Scientist: The starting design is a nanobody against a LURP-one-related family protein from Bacillota.

Target: MKKLFIKQKVFKITDHYPITDENQETIYQVDQDFKLIGNTVRVSDKYGSELFVVSKEVFTLLPRFVVRFANGNEVVLKSRFTLFNKEIDIDPDGLKLFLKGDFFDHNFSLYENNTQIGSITEEYFTWGDTFVLTINDESKQDLIVAIMIAVDCIKDDQEKRR

Nanobody: QVQLVESGGGLVQPGGSLRLSCAASRSNIRLDLPGWYRQAPGKERESVASHISRDSTYYADSVKGRFTISRDNAKNTVYLQMNSLKPEDTAVYYCTTIDPEELRLSWGQGTQVTVSS

Folding the sequences together gives this model.
Amino acid sequence: MKKLFIKQKVFKITDHYPITDENQETIYQVDQDFKLIGNTVRVSDKYGSELFVVSKEVFTLLPRFVVRFANGNEVVLKSRFTLFNKEIDIDPDGLKLFLKGDFFDHNFSLYENNTQIGSITEEYFTWGDTFVLTINDESKQDLIVAIMIAVDCIKDDQEKRR
Amino acid sequence: QVQLVESGGGLVQPGGSLRLSCAASRSNIRLDLPGWYRQAPGKERESVASHISRDSTYYADSVKGRFTISRDNAKNTVYLQMNSLKPEDTAVYYCTTIDPEELRLSWGQGTQVTVSS
């Protein structure tokens, strides 16, 4: 089990922010690019080497995100969010994930079947309020981070349409 | 309310160098994760370089290896050293800081950099 940290003061405020360990050392660098059509989020290690890129597919009926990893592999995250059921299908792996909790308040858990693979919570520290990502299945760390980024993009789209 | 003042812009030949400076107008206001943006005429504003954390910085791909962000905490000042300047670097350059009271970026008025032969 591993914990990752994002300070609230940078999240959605700056275009470039770190995701850190408990010692505030950078594990991921997150860089947001705005484009006229479509948005991308680049995620690299502390040395600037690309790890993966999350892109929203444009002109889709339901939100879809492509995650391209540095090794050339791609997965597509297909969200199916309803009032009672929040699922993410992952192609081509065939993985189905379920979110439990309040995704609007950054307080939810991510499940594969009945097993929690990750979660996000808000915690207070002396340096300020922080989102804490708990990675239960460390073999899926990059994917879980990519999903958290994609879920936040879905939230932004829904708020814009209100 | 944080006010930022940029300086060091000007006209320079291609291949030349400039050093931009930015300080808060009030000495008791500490810059927080300061950075630099630029906007060329008719283009969208873009991030050039910024402090991401105490130990980490961001650079746009178009400036990596040529530009260096640095800061002097004693002077509460952030710098952008711009080397090997190209005509494409022509823009108004803005410094930024996190505004903790408003939970947004505060922006300076900008300084013009023109790279022309």

Numbering runs sequentially along each chain. How does it sit?

Colleague: The structures and outcomes here are all computed, not measured. The binder's CDR1 residue D32 forms a salt bridge with target K9, while framework Y37 and S47 hydrogen-bond to target D15 and H16. In CDR2, I52 packs against target H16 and Q29, and Y58 against H16 and D31. In CDR3, I98 rests on target K9 and T14.

Scientist: The first round makes S53L and L105N. Binder S53 grazes target P18 and T26, and L105 grazes I13 and T14. What happens?

Colleague: Predicted affinity falls, and no reliable pose emerges. Either substitution could be responsible, so the start remains the incumbent, our best design so far.

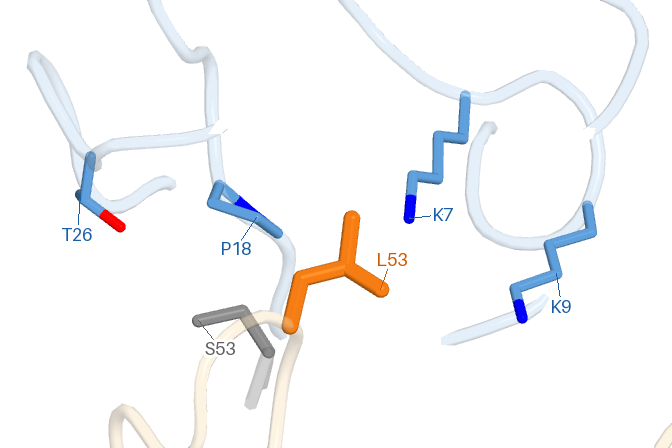
S53L overlaid on the earlier pose near K7, K9, P18 and T26, with the old side chain gray, the new one orange and target residues blue. Each close-up shows one of several predicted models, with close polar atoms joined by dashes; some don't hold up in repeat predictions, and the text doesn't count them.

Scientist: Next come I52L, I98V and L103E. Both isoleucines make the contacts you described, and L103 brushes target I13.

Colleague: This is a poorer predicted binder. Its placement is uncertain, leaving no contacts to explain why.

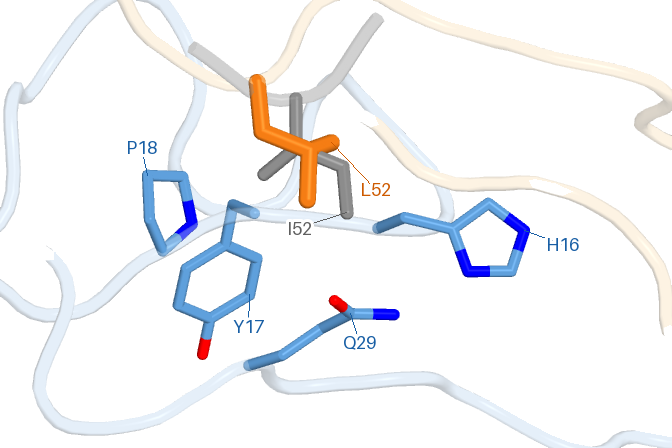
I52L beside target H16, Y17, P18 and Q29.

Scientist: And I52S alone, at the residue lying against target H16 and Q29?

Colleague: The modelled interaction gets weaker, with no dependable pose. Serine is small and polar, so it probably cannot cover the surface that isoleucine does.

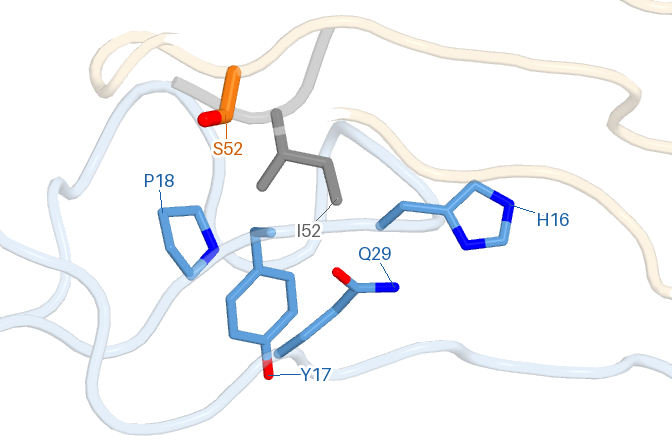
I52S overlaid on the earlier pose near target H16, Y17, P18 and Q29.

Scientist: What about T57M with Y58L? T57 skims target Q29, and Y58 lies against H16 and D31.

Colleague: The pair is expected to hurt, and the binder finds no clear position. Losing an aromatic ring beside histidine may matter, though methionine could also contribute.

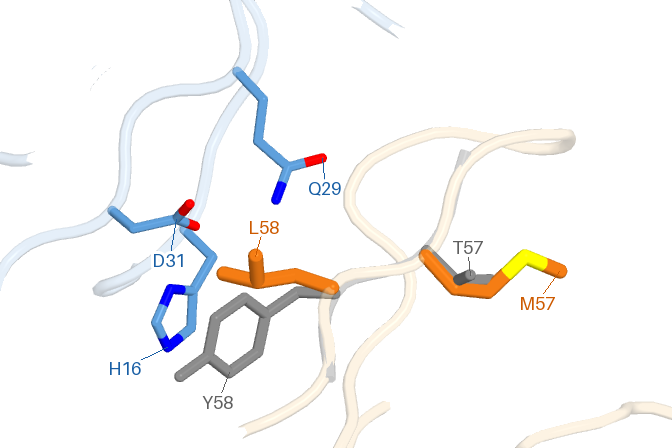
Y58L and T57M overlaid on the earlier pose near target H16, Q29 and D31.

Scientist: Now S53T and L103E, where the old residues lightly touch target P18 and T26, and I13, respectively?

Colleague: Predicted affinity rises, and this becomes the incumbent. T53 packs against P18, plausibly through its added methyl group, while E103 still just brushes I13. Neither can be credited separately.

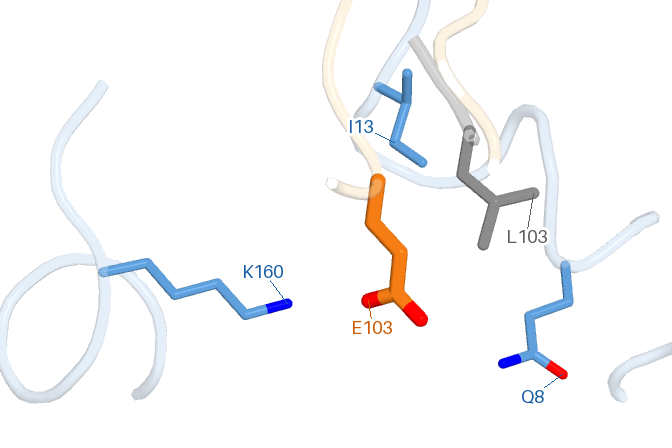
L103E with target Q8, I13 and K160.

Scientist: On that background, take I52L, I98V and E102R. I52 now touches target H16, Y17 and Q29, I98 touches K9 and T14, and E102 has no lasting partner.

Colleague: Predicted affinity is much lower, with no trustworthy pose. Reversing a charge in CDR3 might be unfavorable near the target's lysines, but the other substitutions confound that reading.

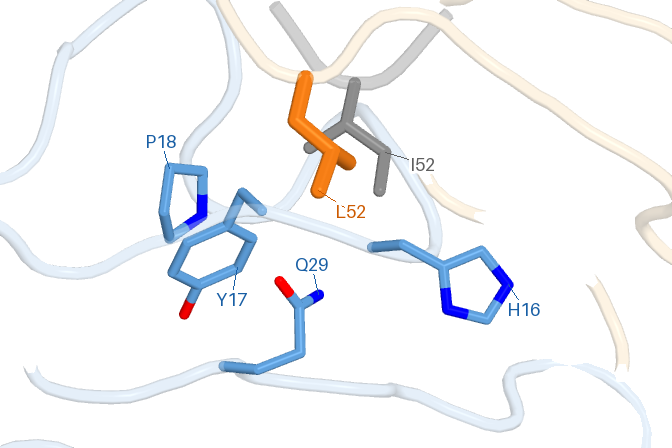
I52L among target H16, Y17, P18 and Q29.

Scientist: Then T57S, I98V and P100Y? Of the old residues, only I98 has steady contacts, with target K9 and T14.

Colleague: This is a far better predicted binder and the new incumbent. The pose shifts: Y100 packs against target K7, V10 and I13, V98 against I13 and T14, and S57 grazes Q29. Binder D32 switches its salt bridge from K9 to K7. Binder L33 and S50 gain packing on Y17 and H16 respectively, while I52 loses Y17 and L105 its packing on I13.

Tyrosine's broad ring probably suits those nonpolar side chains and the lysine's hydrocarbon stem, although all three substitutions share the result.

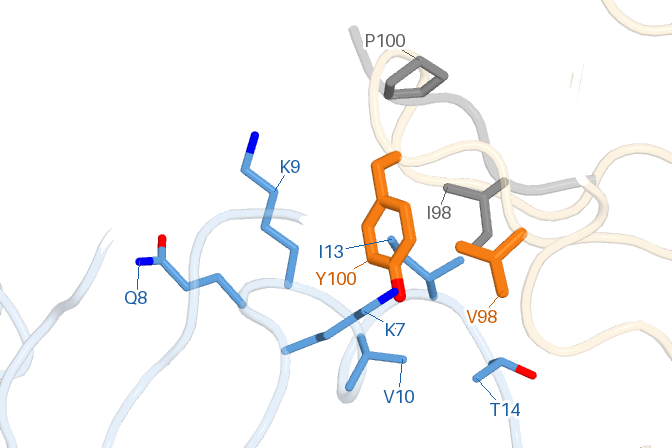
I98V and P100Y with target K7, Q8, K9, V10, I13 and T14.

Scientist: How about R54H and R104S? R54 has a salt bridge with target E25, and R104 skims I13.

Colleague: Predicted affinity is about the same, so the incumbent stays. H54 hydrogen-bonds to E25, perhaps standing in for the salt bridge, and S104 keeps a light touch on I13.

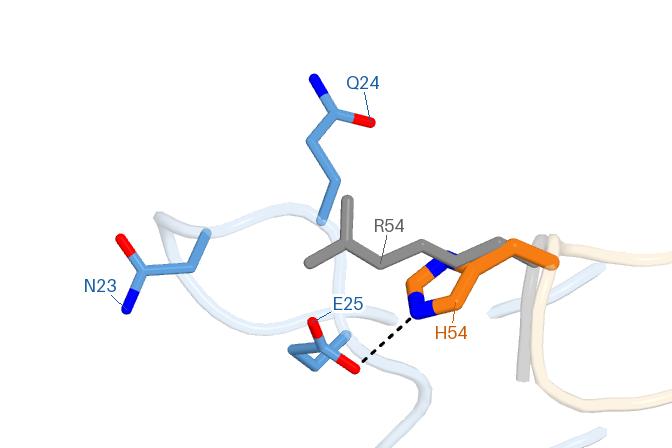
R54H near target N23, Q24 and E25.

Scientist: Next are I52W, Y58N and Y100Q. I52 sits on target H16 and P18, Y58 on H16 and D31, and Y100 on K7, V10 and I13.

Colleague: The modelled interaction gets much weaker, and the pose is unresolved. Tryptophan may crowd its site, while the two amides give up aromatic surface.

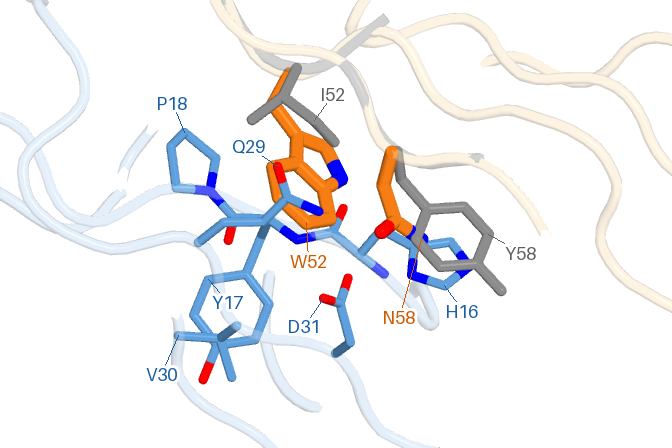
I52W and Y58N overlaid on the earlier pose near target H16, Y17, P18, Q29, V30 and D31.

Scientist: And Y58T, E103D and L105P? Y58 covers target H16 and D31, E103 now forms salt bridges with K9 and K12, and L105 grazes I13 and T14.

Colleague: They are expected to hurt badly, and no convincing pose appears. Aspartate may fall short of the lysines, threonine lacks the ring, and proline constrains the backbone. Any of these could matter.

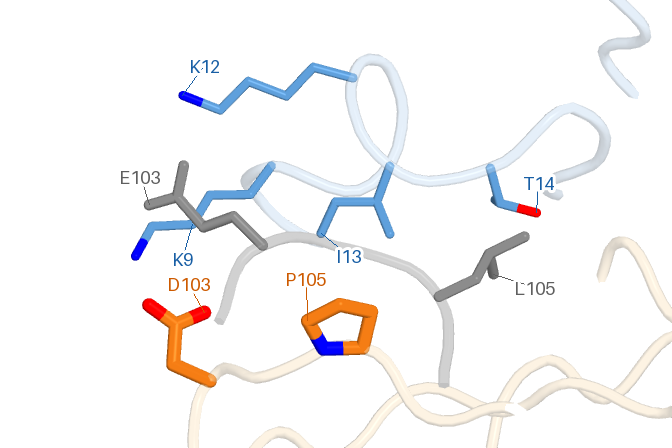
E103D and L105P overlaid on the earlier pose near target K9, K12, I13 and T14.

Scientist: Suppose those same residues, with the same contacts, change by Y58H, E103D and L105I?

Colleague: Predicted affinity falls steeply, again without a settled pose. Keeping a ring at 58 and a hydrophobic residue at 105 is not enough. The shared E103D is a suspect, but is never tested alone.

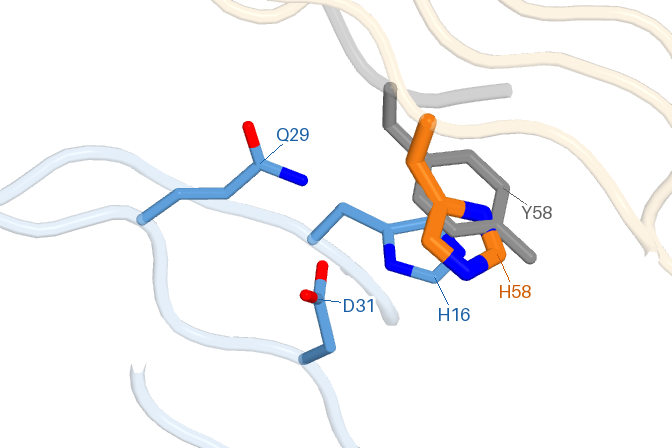
Y58H near target H16, Q29 and D31.

Scientist: What of R54Y and R104W, replacing the arginines that pair with target E25 and brush I13?

Colleague: It is a poorer predicted binder. Y54 only grazes E25, and W104 only grazes I13. Binder E103 loses its salt bridge with K12. Those lost charge pairs seem to outweigh any relief from binder D55 no longer lying near the like-charged E25.

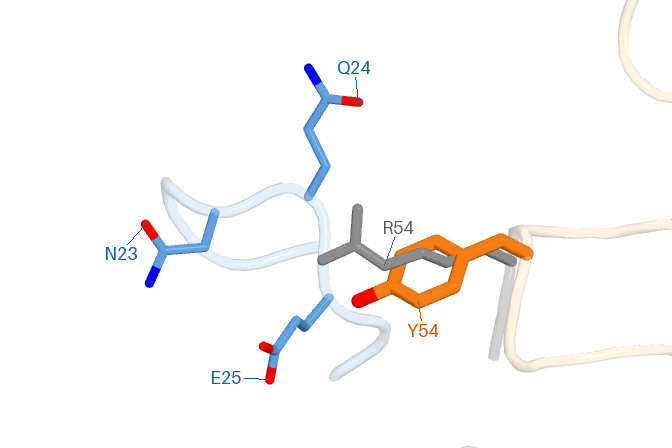
R54Y beside target N23, Q24 and E25.

Scientist: Now Y58L with L105M? Y58 rests on target H16 and D31, and L105 lightly meets I13 and T14.

Colleague: Predicted affinity is far lower, and the placement is unreliable. Every variant replacing Y58 has lost ground, which suggests the tyrosine matters, though it always changes alongside something else.

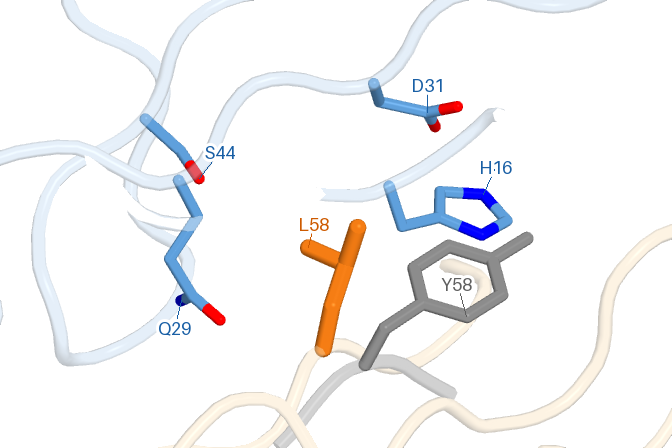
Y58L with target H16, Q29, D31 and S44.

Scientist: Consider S50H, R54S and V98M. S50 packs against target H16, R54 pairs with E25, and V98 sits on I13 and T14.

Colleague: The modelled interaction gets far weaker. H50 keeps H16, S54 has no stable contact, and M98 adds V10. Binder L33 trades Y17 for V10, Y100 trades I13 for K9, and D32 loses its bridge to K7. Longer methionine may disturb its neighbors' fit, and losing the E25 pairing may add to the cost.

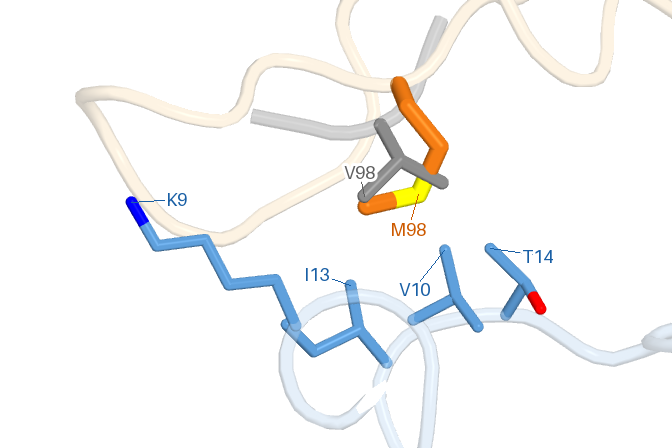
V98M with target K9, V10, I13 and T14.

Scientist: And V98M with Y100E, where valine touches target I13 and T14, and tyrosine K7, V10 and I13?

Colleague: This is a much poorer predicted binder, and the pose shifts. M98 packs against K9 and I13, and E100 forms a salt bridge with K9. Binder D32 returns from K7 to K9 and I52 regains Y17, while L33 and S50 lose their packing. The new charge pair apparently cannot replace the fit of valine and tyrosine.

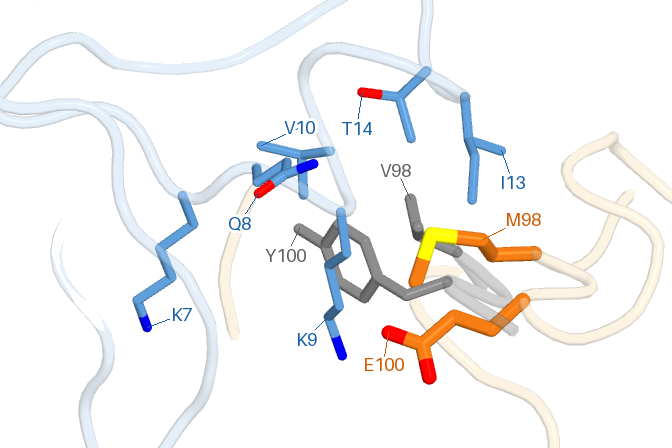
V98M and Y100E with target K7, Q8, K9, V10, I13 and T14.

Scientist: What about L33I and S57A? L33 lies against target Y17, and S57 skims Q29.

Colleague: Predicted affinity is essentially unchanged, and the incumbent stays. Both contacts persist, and binder I52 picks up Y17. These positions seem to tolerate conservative changes.

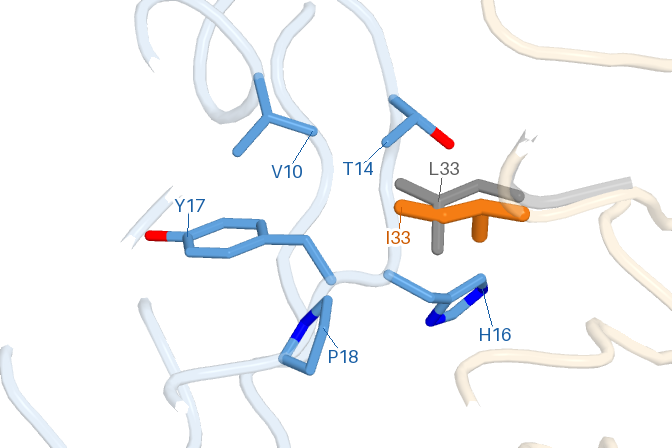
L33I near target V10, T14, H16, Y17 and P18.

Scientist: And I52L alone, where isoleucine packs against target H16 and P18?

Colleague: Predicted affinity rises, making this the incumbent. L52 keeps those contacts and adds Y17 and Q29, while binder L33 gains P18. Leucine branches farther from the backbone, which probably fits this surface better. It also appeared in two losing combinations, so its companions or the earlier pose may explain those results.

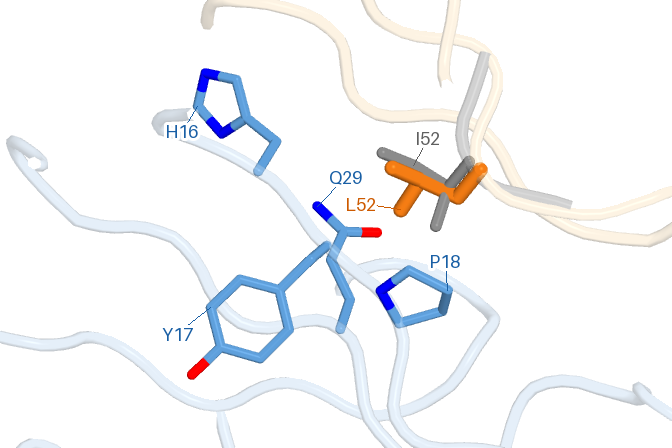
I52L against target H16, Y17, P18 and Q29.

Scientist: Which design is best overall?

Colleague: That one, carrying I52L, S53T, T57S, I98V, P100Y and L103E. It is a far better predicted binder than the start, with a confidently modelled interface.

Final sequence: QVQLVESGGGLVQPGGSLRLSCAASRSNIRLDLPGWYRQAPGKERESVASHLTRDSSYYADSVKGRFTISRDNAKNTVYLQMNSLKPEDTAVYYCTTVDYEEERLSWGQGTQVTVSS

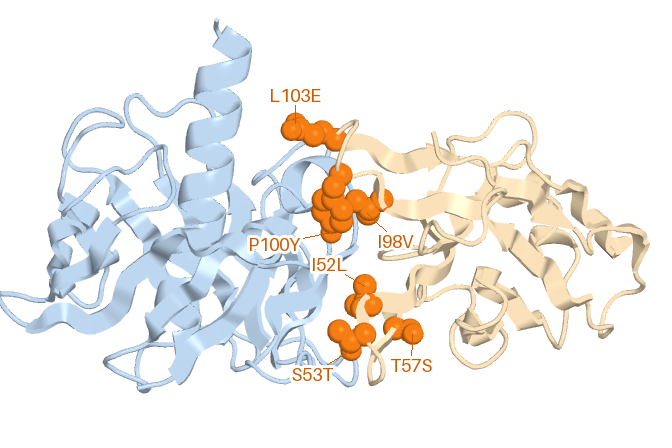
The whole final complex, with the target pale blue, the binder pale orange and side chains that differ from the start as orange spheres.

Scientist: So what does this target want from a binder?

Colleague: The predictions favor close packing around target H16, Y17 and P18, supplied by binder L33, S50, L52, T53 and Y58, with framework Y37 and S47 hydrogen-bonding to D15 and H16. Position 52 suits a medium-sized hydrophobic side chain. At target I13 and T14, they favor compact V98, with aromatic Y100 spanning K7 and I13.

Acidic binder residues meet the target's lysines: D32 pairs with K7, E103 with K9 and K12, and D55 with K46. Binder T53 and S56 hydrogen-bond to T26, and position 54 seems to suit a polar partner for E25.

The clearest thing to avoid is serine at 52. Replacing Y58 or Y100, lengthening V98, shortening E103 and changing L105 also accompany lower predicted affinity, though only in combinations, so those warnings are less certain.